Reading a nanobody interface with an archaeal transcriptional regulator

The target is a metal-dependent transcriptional regulator from Archaea, possibly a single domain of the full protein. The site is almost entirely helical, with hydrophobic side chains lying among charged ones.

Target sequence: MTNPEKLHVEQKHKISTEMYLKIIFLLKEETGEDPKPVDVVKELGISKGSVSEMLKKLVDEGYIQYESYGKITLTDKGLEHAKNVVRKYLVIKHFLKDILKISPETVHDEACNLEHAFSDESIAKLNILLKLMEKGL

Starting nanobody sequence: QVQLQESGGGLVQPGGSLRLSCAASGSDLIFVDRGWYRQAPGKQREPVAISKADGTTEYAEPVKGRFTISRDNAQNKVYLQMNSLKPEDTAVYYCWLKGIYLGRESWGQGTQVTVSS

Predicted structure:
Amino acid sequence: MTNPEKLHVEQKHKISTEMYLKIIFLLKEETGEDPKPVDVVKELGISKGSVSEMLKKLVDEGYIQYESYGKITLTDKGLEHAKNVVRKYLVIKHFLKDILKISPETVHDEACNLEHAFSDESIAKLNILLKLMEKGL
Amino acid sequence: QVQLQESGGGLVQPGGSLRLSCAASGSDLIFVDRGWYRQAPGKQREPVAISKADGTTEYAEPVKGRFTISRDNAQNKVYLQMNSLKPEDTAVYYCWLKGIYLGRESWGQGTQVTVSS
């Protein structure tokens, strides 16, 4: 059934969804305020048109609520997805930095790429392994 | 902006214990590094204990085995249990928070810990 080109497009949408939700969540967590579309444009470094188009898709898919010229808020669905992506990022970053000793200048980017590839099960097992290794240190 | 408030400082004799608490307000603060720094008279502010967002902890060498950091994300609090206190632990202790994305740091006002006979 799976067409490689169709799988590629679906994976790009998944990655974009996770990236947007993660950034919206982390901006709110660190600033204390719900972000606006301009904040997302700034953080992603892409066009206003691309951001506007993706935000509409995220509203339609039930991940966010967005008011014209207003703030972007996560729905419960969006919040849970964002938290899950950040948890994966942190587990992977810890592994790359502290176990593999990857250089600091590449750890962030590598963890950001890998967070979309790891399943919930893989992250859970990796986290257990990391905690056992910390006790052995 | 996140607001941090320390409590639990005071005067204690050598060998005694204190427990510092830091309350945070603002967002949920789940995915942040949190910790404690201290500044003794005439010295630079230095890290004491850090609870990282990934769940690991780091301690300065002079306090290892004596101090324990813990956090309660549900209450937005972080704690520093200080046991076997020594006169050289005398300092102002600052609660500290750092975001994992923007790297913004937030500091409390400080609480005085004095270890003296």

Every structure and every change in binding described here is a computed prediction, not a measurement. Numbering runs sequentially along each chain and follows no antibody scheme. All mutations are in the binder, within its recognition loops CDR1, CDR2 and CDR3. Each mutant is compared with the parent sequence, meaning the best design so far.

In CDR1, the binder's F31 rests against target F25, K83, V86, R87 and L90, while its backbone hydrogen-bonds to target E29. Is the interaction likely to be reinforced by F31W? No, it is likely to be severely undermined. The mutant cannot be placed on the target with confidence. Tryptophan's double ring may be too large for the space that phenylalanine occupies.

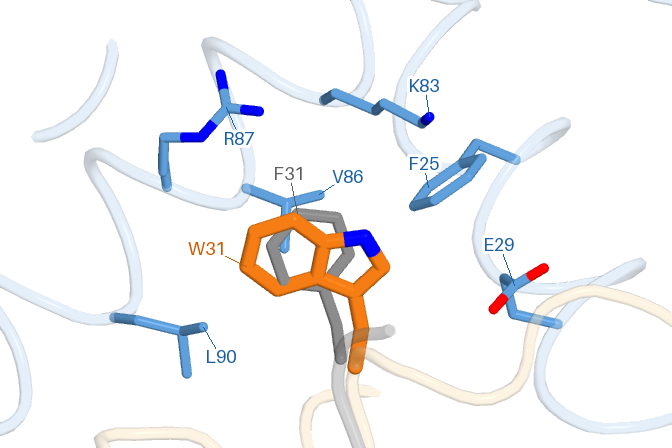
F31W, with the old side chain gray, the new one orange, and target F25, E29, K83, V86, R87 and L90 blue. These views use one predicted model apiece and draw its polar contacts as dashes; the text goes by what most predictions agree on, which may be fewer bonds.

Suppose you are deciding whether to order G99R, which replaces a CDR3 glycine that only grazes target E30. Does it bind better or worse than the parent sequence? Worse; predicted binding drops. The arginine lies against E30 and hydrogen-bonds to its backbone, but binder Q1 loses its backbone bond with target T31, and binder S27 lets go of target E29. Making room for arginine may shift the binder.

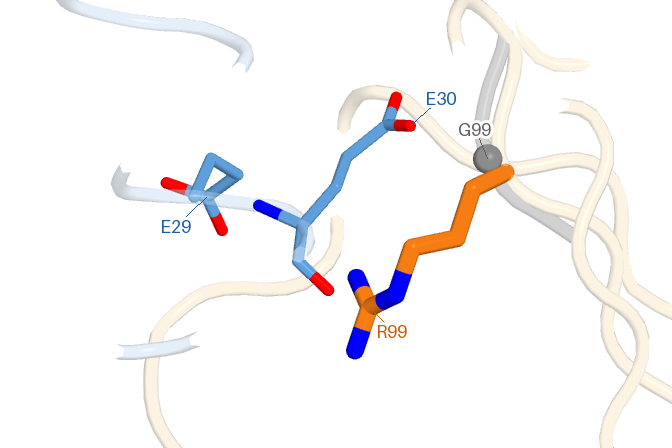
G99R beside target E29 and E30.

The binder's T56, in CDR2, makes only faint contact with target H94 and E134. Is the T56S mutant predicted to bind more strongly? No, it appears comparable. Serine finds no lasting partner, and contacts elsewhere are both gained and lost. Threonine's methyl group seems to matter little.

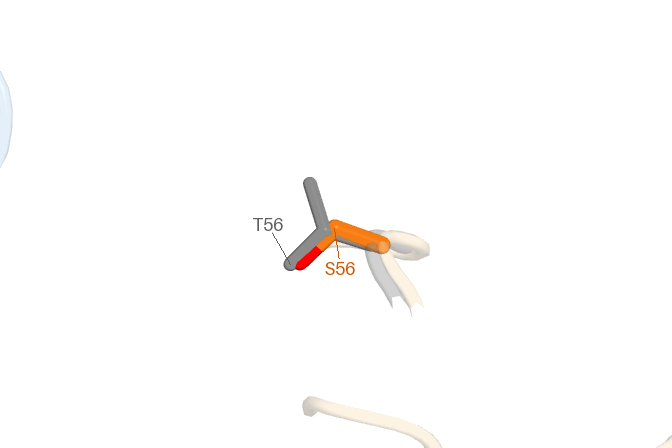
T56S, with the old binder laid onto the new pose and no target residue near enough to draw.

In CDR1, the binder's D28 just brushes target E29. Is D28I likely to reinforce the interaction? No, it likely leaves it as is. Isoleucine reaches target L79, but among other shifts, binder I100 and Y101 lose their hydrogen bonds to target E30 and E43, respectively. The gains and losses may cancel.

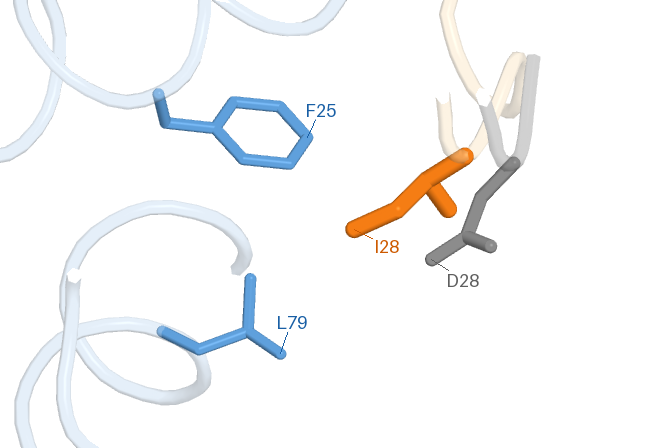
D28I with target F25 and L79.

F31Y adds a hydroxyl to the binder ring that sits among target F25, K83, V86, R87 and L90. If you order this mutant, should you expect better or worse binding? Worse; the computed binding falls. Tyrosine keeps F25, V86 and L90 but loses K83, R87 and the backbone bond to target E29. The hydroxyl probably makes the ring too long or too polar to settle in the same way.

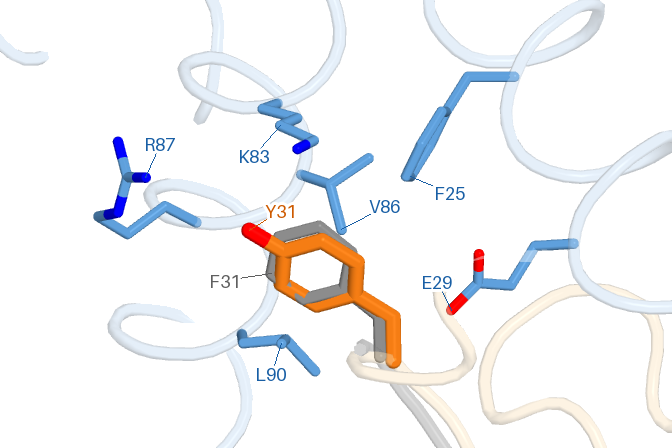
F31Y among target F25, E29, K83, V86, R87 and L90.

In CDR3, the binder's L102 leans on target L27 and E30 and offers E30 a backbone hydrogen bond. Is L102E predicted to bind more strongly? No, it appears to bind more weakly. The backbone bond survives, but the packing is gone and the new carboxylate lies near target E30 and E43. Charge repulsion and lost hydrophobic contact probably both contribute.

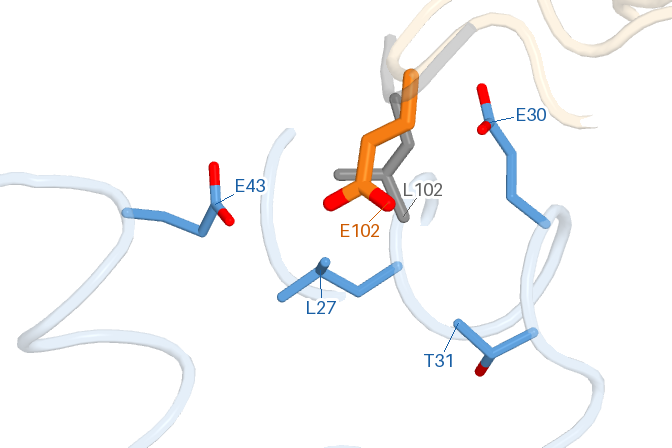
L102E with target L27, E30, T31 and E43.

The binder's S27, in CDR1, touches target E29 and hydrogen-bonds to its backbone. Is the interaction likely to be strengthened by S27T? No, it is likely to stay about the same. Threonine gives up those contacts and rests on target K28, which suggests that this part of the loop tolerates more than one arrangement.

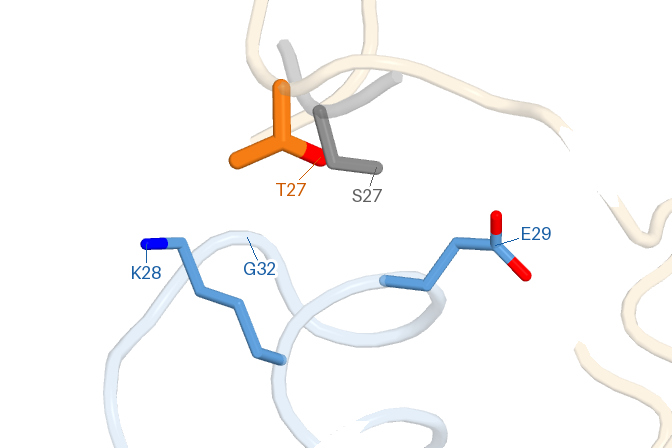
S27T near target K28, E29 and G32.

D54P removes a CDR2 aspartate that lies against target H94, close to the like charge of target D98. Would ordering it get you a better or a worse binder? Neither; predicted binding is about the same. Proline makes no stable contact. Binder D28 gains a salt bridge to target K83, while binder S27 and A53 lose contacts. Any relief from repulsion may be offset by lost packing.

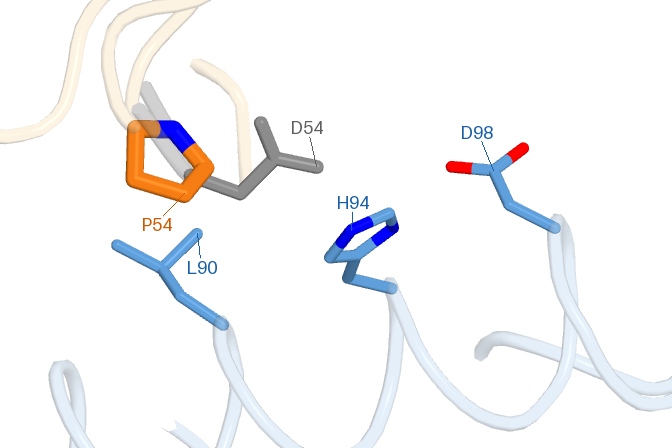
D54P with target L90, H94 and D98.

F31Q puts a polar amide in place of the binder ring that covers target F25, V86 and L90. Is this mutant predicted to bind more strongly? No, it appears to bind far more weakly. No reliable bound arrangement emerges. Glutamine is flexible and costly to remove from water, so it is presumably a poor match for this hydrophobic patch.

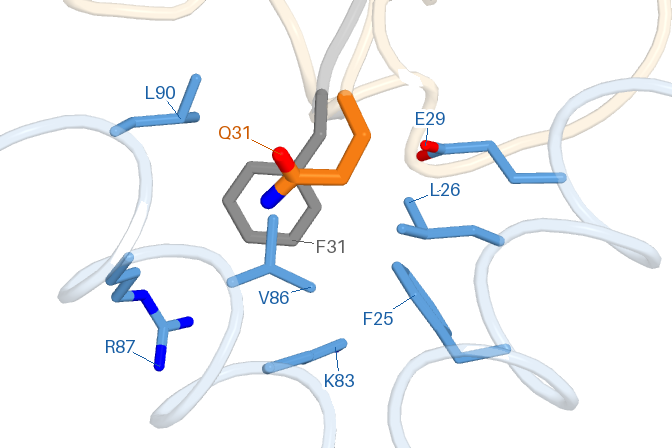
F31Q laid onto the earlier design's pose, with target F25, L26, E29, K83, V86, R87 and L90.

F31L keeps a hydrophobic side chain where the binder's phenylalanine meets target F25, V86 and L90. Is it likely to reinforce the interaction? No, it likely undermines it greatly. The modelled complex is too uncertain to give contacts. Hydrophobicity alone seems insufficient, perhaps because leucine lacks the ring's reach and flat face.

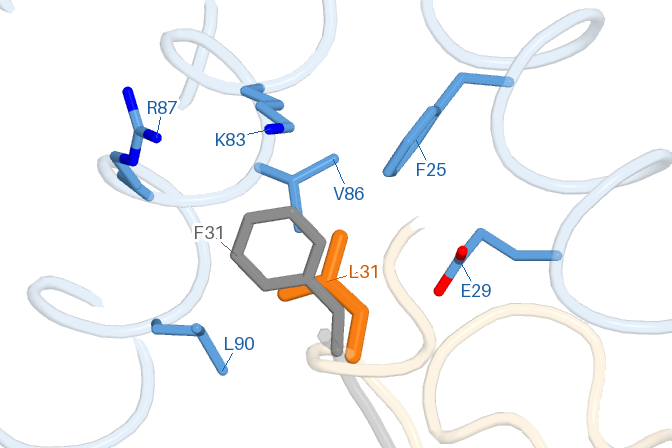
F31L among target F25, E29, K83, V86, R87 and L90.

F31I replaces the same ring, over the same target patch, with a side chain that branches next to the backbone. Should someone ordering it expect better or worse binding? Much worse; predicted binding drops steeply. Again the binder has no dependable placement. Taken together, the substitutions here suggest a need for both the size and the shape of a plain phenyl ring.

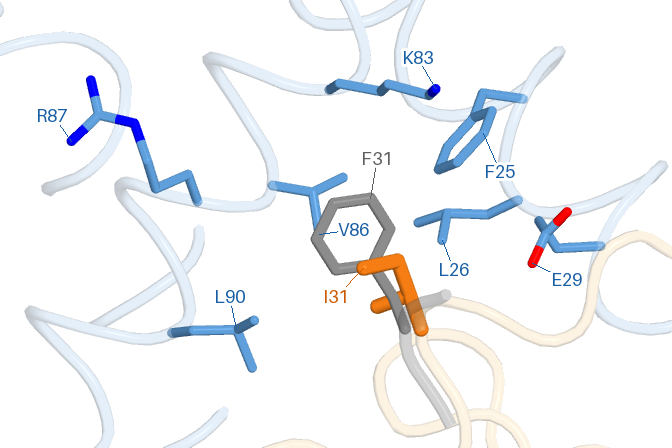
F31I with target F25, L26, E29, K83, V86, R87 and L90.

The parent sequence is still the starting nanobody, whose Y101 in CDR3 contacts target L26 and E43, hydrogen-bonds to E43, and bonds through its backbone to target E30. Is Y101L predicted to bind more strongly? Yes, it appears to. Leucine gives up E43, keeps the backbone bond, and nestles against target I23, L26 and L27. Fitting this aliphatic cluster is plausibly worth more than a polar contact that competes with water. Y101L joins the parent sequence.

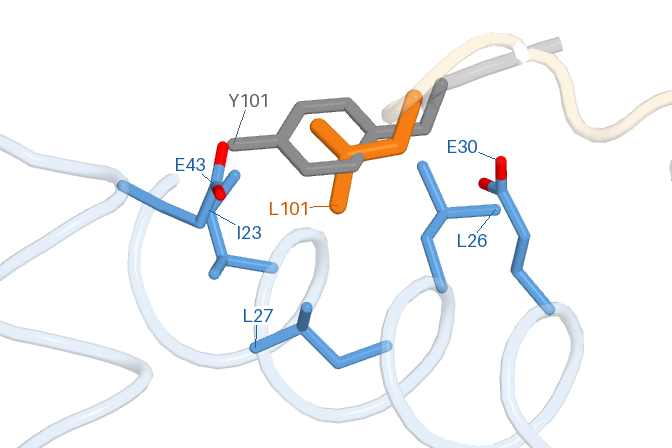
Y101L with target I23, L26, L27, E30 and E43.

The binder's D28 still only skims target E29. Is the interaction likely to be reinforced by D28T? No, it is likely left much as it is. Threonine makes the same marginal contact. With isoleucine also neutral here, the position seems to depend little on charge or polarity.

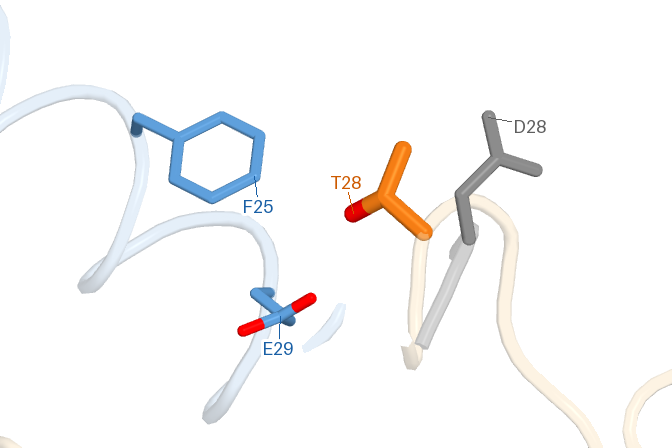
D28T near target F25 and E29.

Now you are weighing an order for G103M, which adds a side chain to a CDR3 glycine whose backbone hydrogen-bonds to target E30. Does it bind better or worse than the parent sequence? Better; predicted binding improves. Yet methionine hardly reaches E30, the hydrogen bond is gone, and binder L102 stops packing against E30. The contacts do not explain the gain, though replacing glycine might restrain the loop. G103M is carried forward with Y101L.

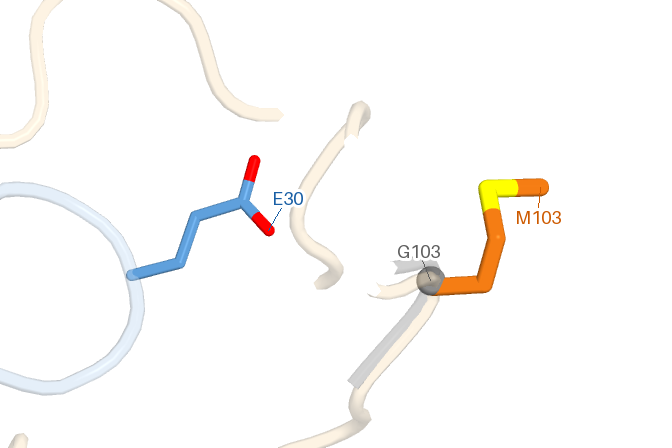
G103M beside target E30.

The binder's D54 remains against target H94 and near the negative charge of target D98. Is D54I predicted to bind more strongly? No, it appears comparable. Isoleucine removes the like-charge pairing and touches both target L90 and H94. As with proline, losing the charge brings no clear benefit, so the repulsion may be mild.

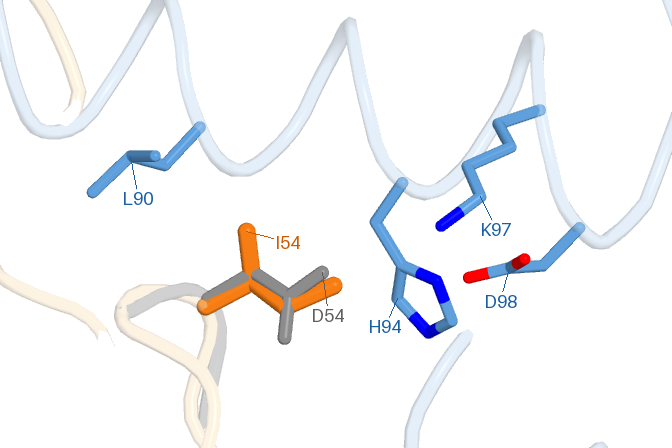
D54I with target L90, H94, K97 and D98.

In CDR1, the binder's G26 has only a glancing contact with G32 in a target loop. Is G26P likely to reinforce the interaction? No, it likely makes little difference. Proline is just as loosely engaged. Binder L29 settles against target E29 as binder S27 and V32 leave it, apparently an even exchange.

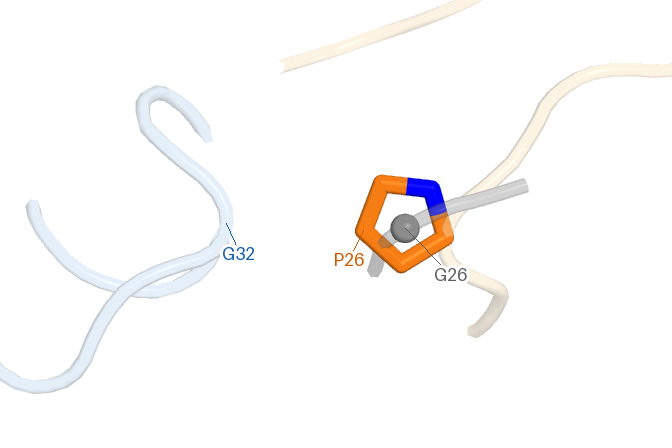
G26P near target G32.

L101I moves the branch point of the binder leucine that contacts target I23, L26 and L27 and bonds through its backbone to target E30. If you order it, will it bind better or worse? Far worse; the computed binding falls sharply. Isoleucine touches target L26 and Y89 but loses I23, L27 and the backbone bond, and binder D54 and T56 come away from target H94. Branching beside the backbone may prevent the loop from seating. Leucine stays.

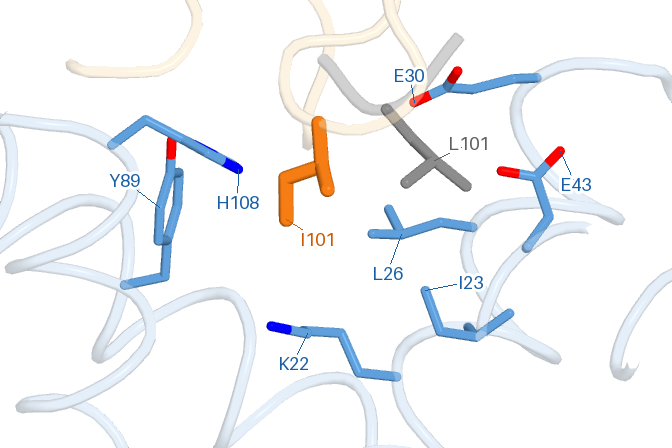
L101I with target K22, I23, L26, E30, E43, Y89 and H108.

The binder's L29, in CDR1, scarcely meets target E29. Is the L29V mutant predicted to bind more strongly? Yes, it appears to bind more strongly. Valine rests directly against E29, while binder S27 and V32 stop packing there. The smaller side chain may let this part of the loop sit closer. L29V is kept.

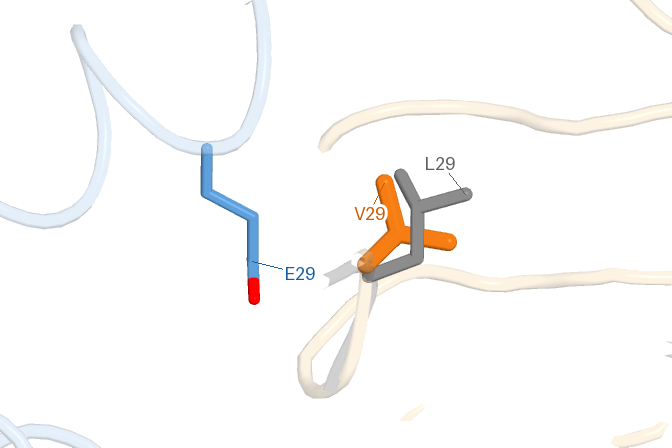
L29V beside target E29.

The best design overall combines L29V, Y101L and G103M. It is predicted to bind far better than the starting nanobody, and its interface is modelled with confidence.

Final sequence: QVQLQESGGGLVQPGGSLRLSCAASGSDVIFVDRGWYRQAPGKQREPVAISKADGTTEYAEPVKGRFTISRDNAQNKVYLQMNSLKPEDTAVYYCWLKGILLMRESWGQGTQVTVSS

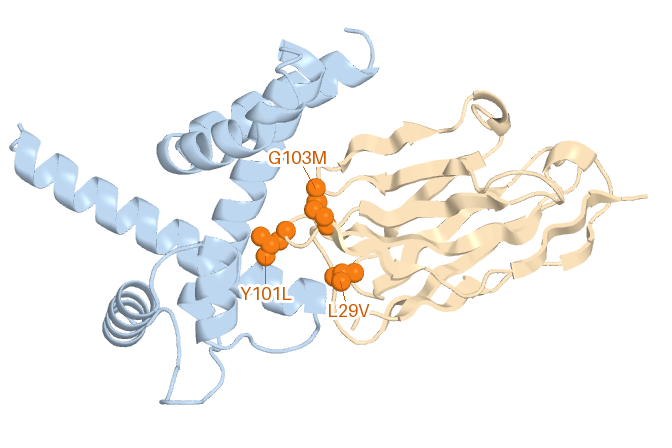
The whole final complex, with the target pale blue, the binder pale orange, and the side chains changed by L29V, Y101L and G103M as orange spheres.

What does this target want from a binder? The predictions favor closely fitted hydrophobic side chains supported by backbone hydrogen bonds. In CDR1, that means phenylalanine at binder position 31, against target F25, K83, V86, R87 and L90, with the backbones of binder I30 and F31 bonded to target E29. In CDR3, binder I100, L101 and L102 together cover target I23, L26, L27, Y89 and L90, while their backbones bond to target E30. Valine is favored over leucine at binder position 29, and methionine over glycine at 103, though the reason for the latter is unclear.

The predictions argue against replacing binder F31, even with another aromatic residue, and against isoleucine at binder position 101, arginine at 99, or glutamate at 102 beside the target's acidic E30 and E43. Binder positions 26, 27, 28, 54 and 56 accept the substitutions tried with little predicted effect. At positions 31 and 101, where even conservative swaps are costly, the predictions favor an exact shape: phenylalanine at the first and leucine at the second.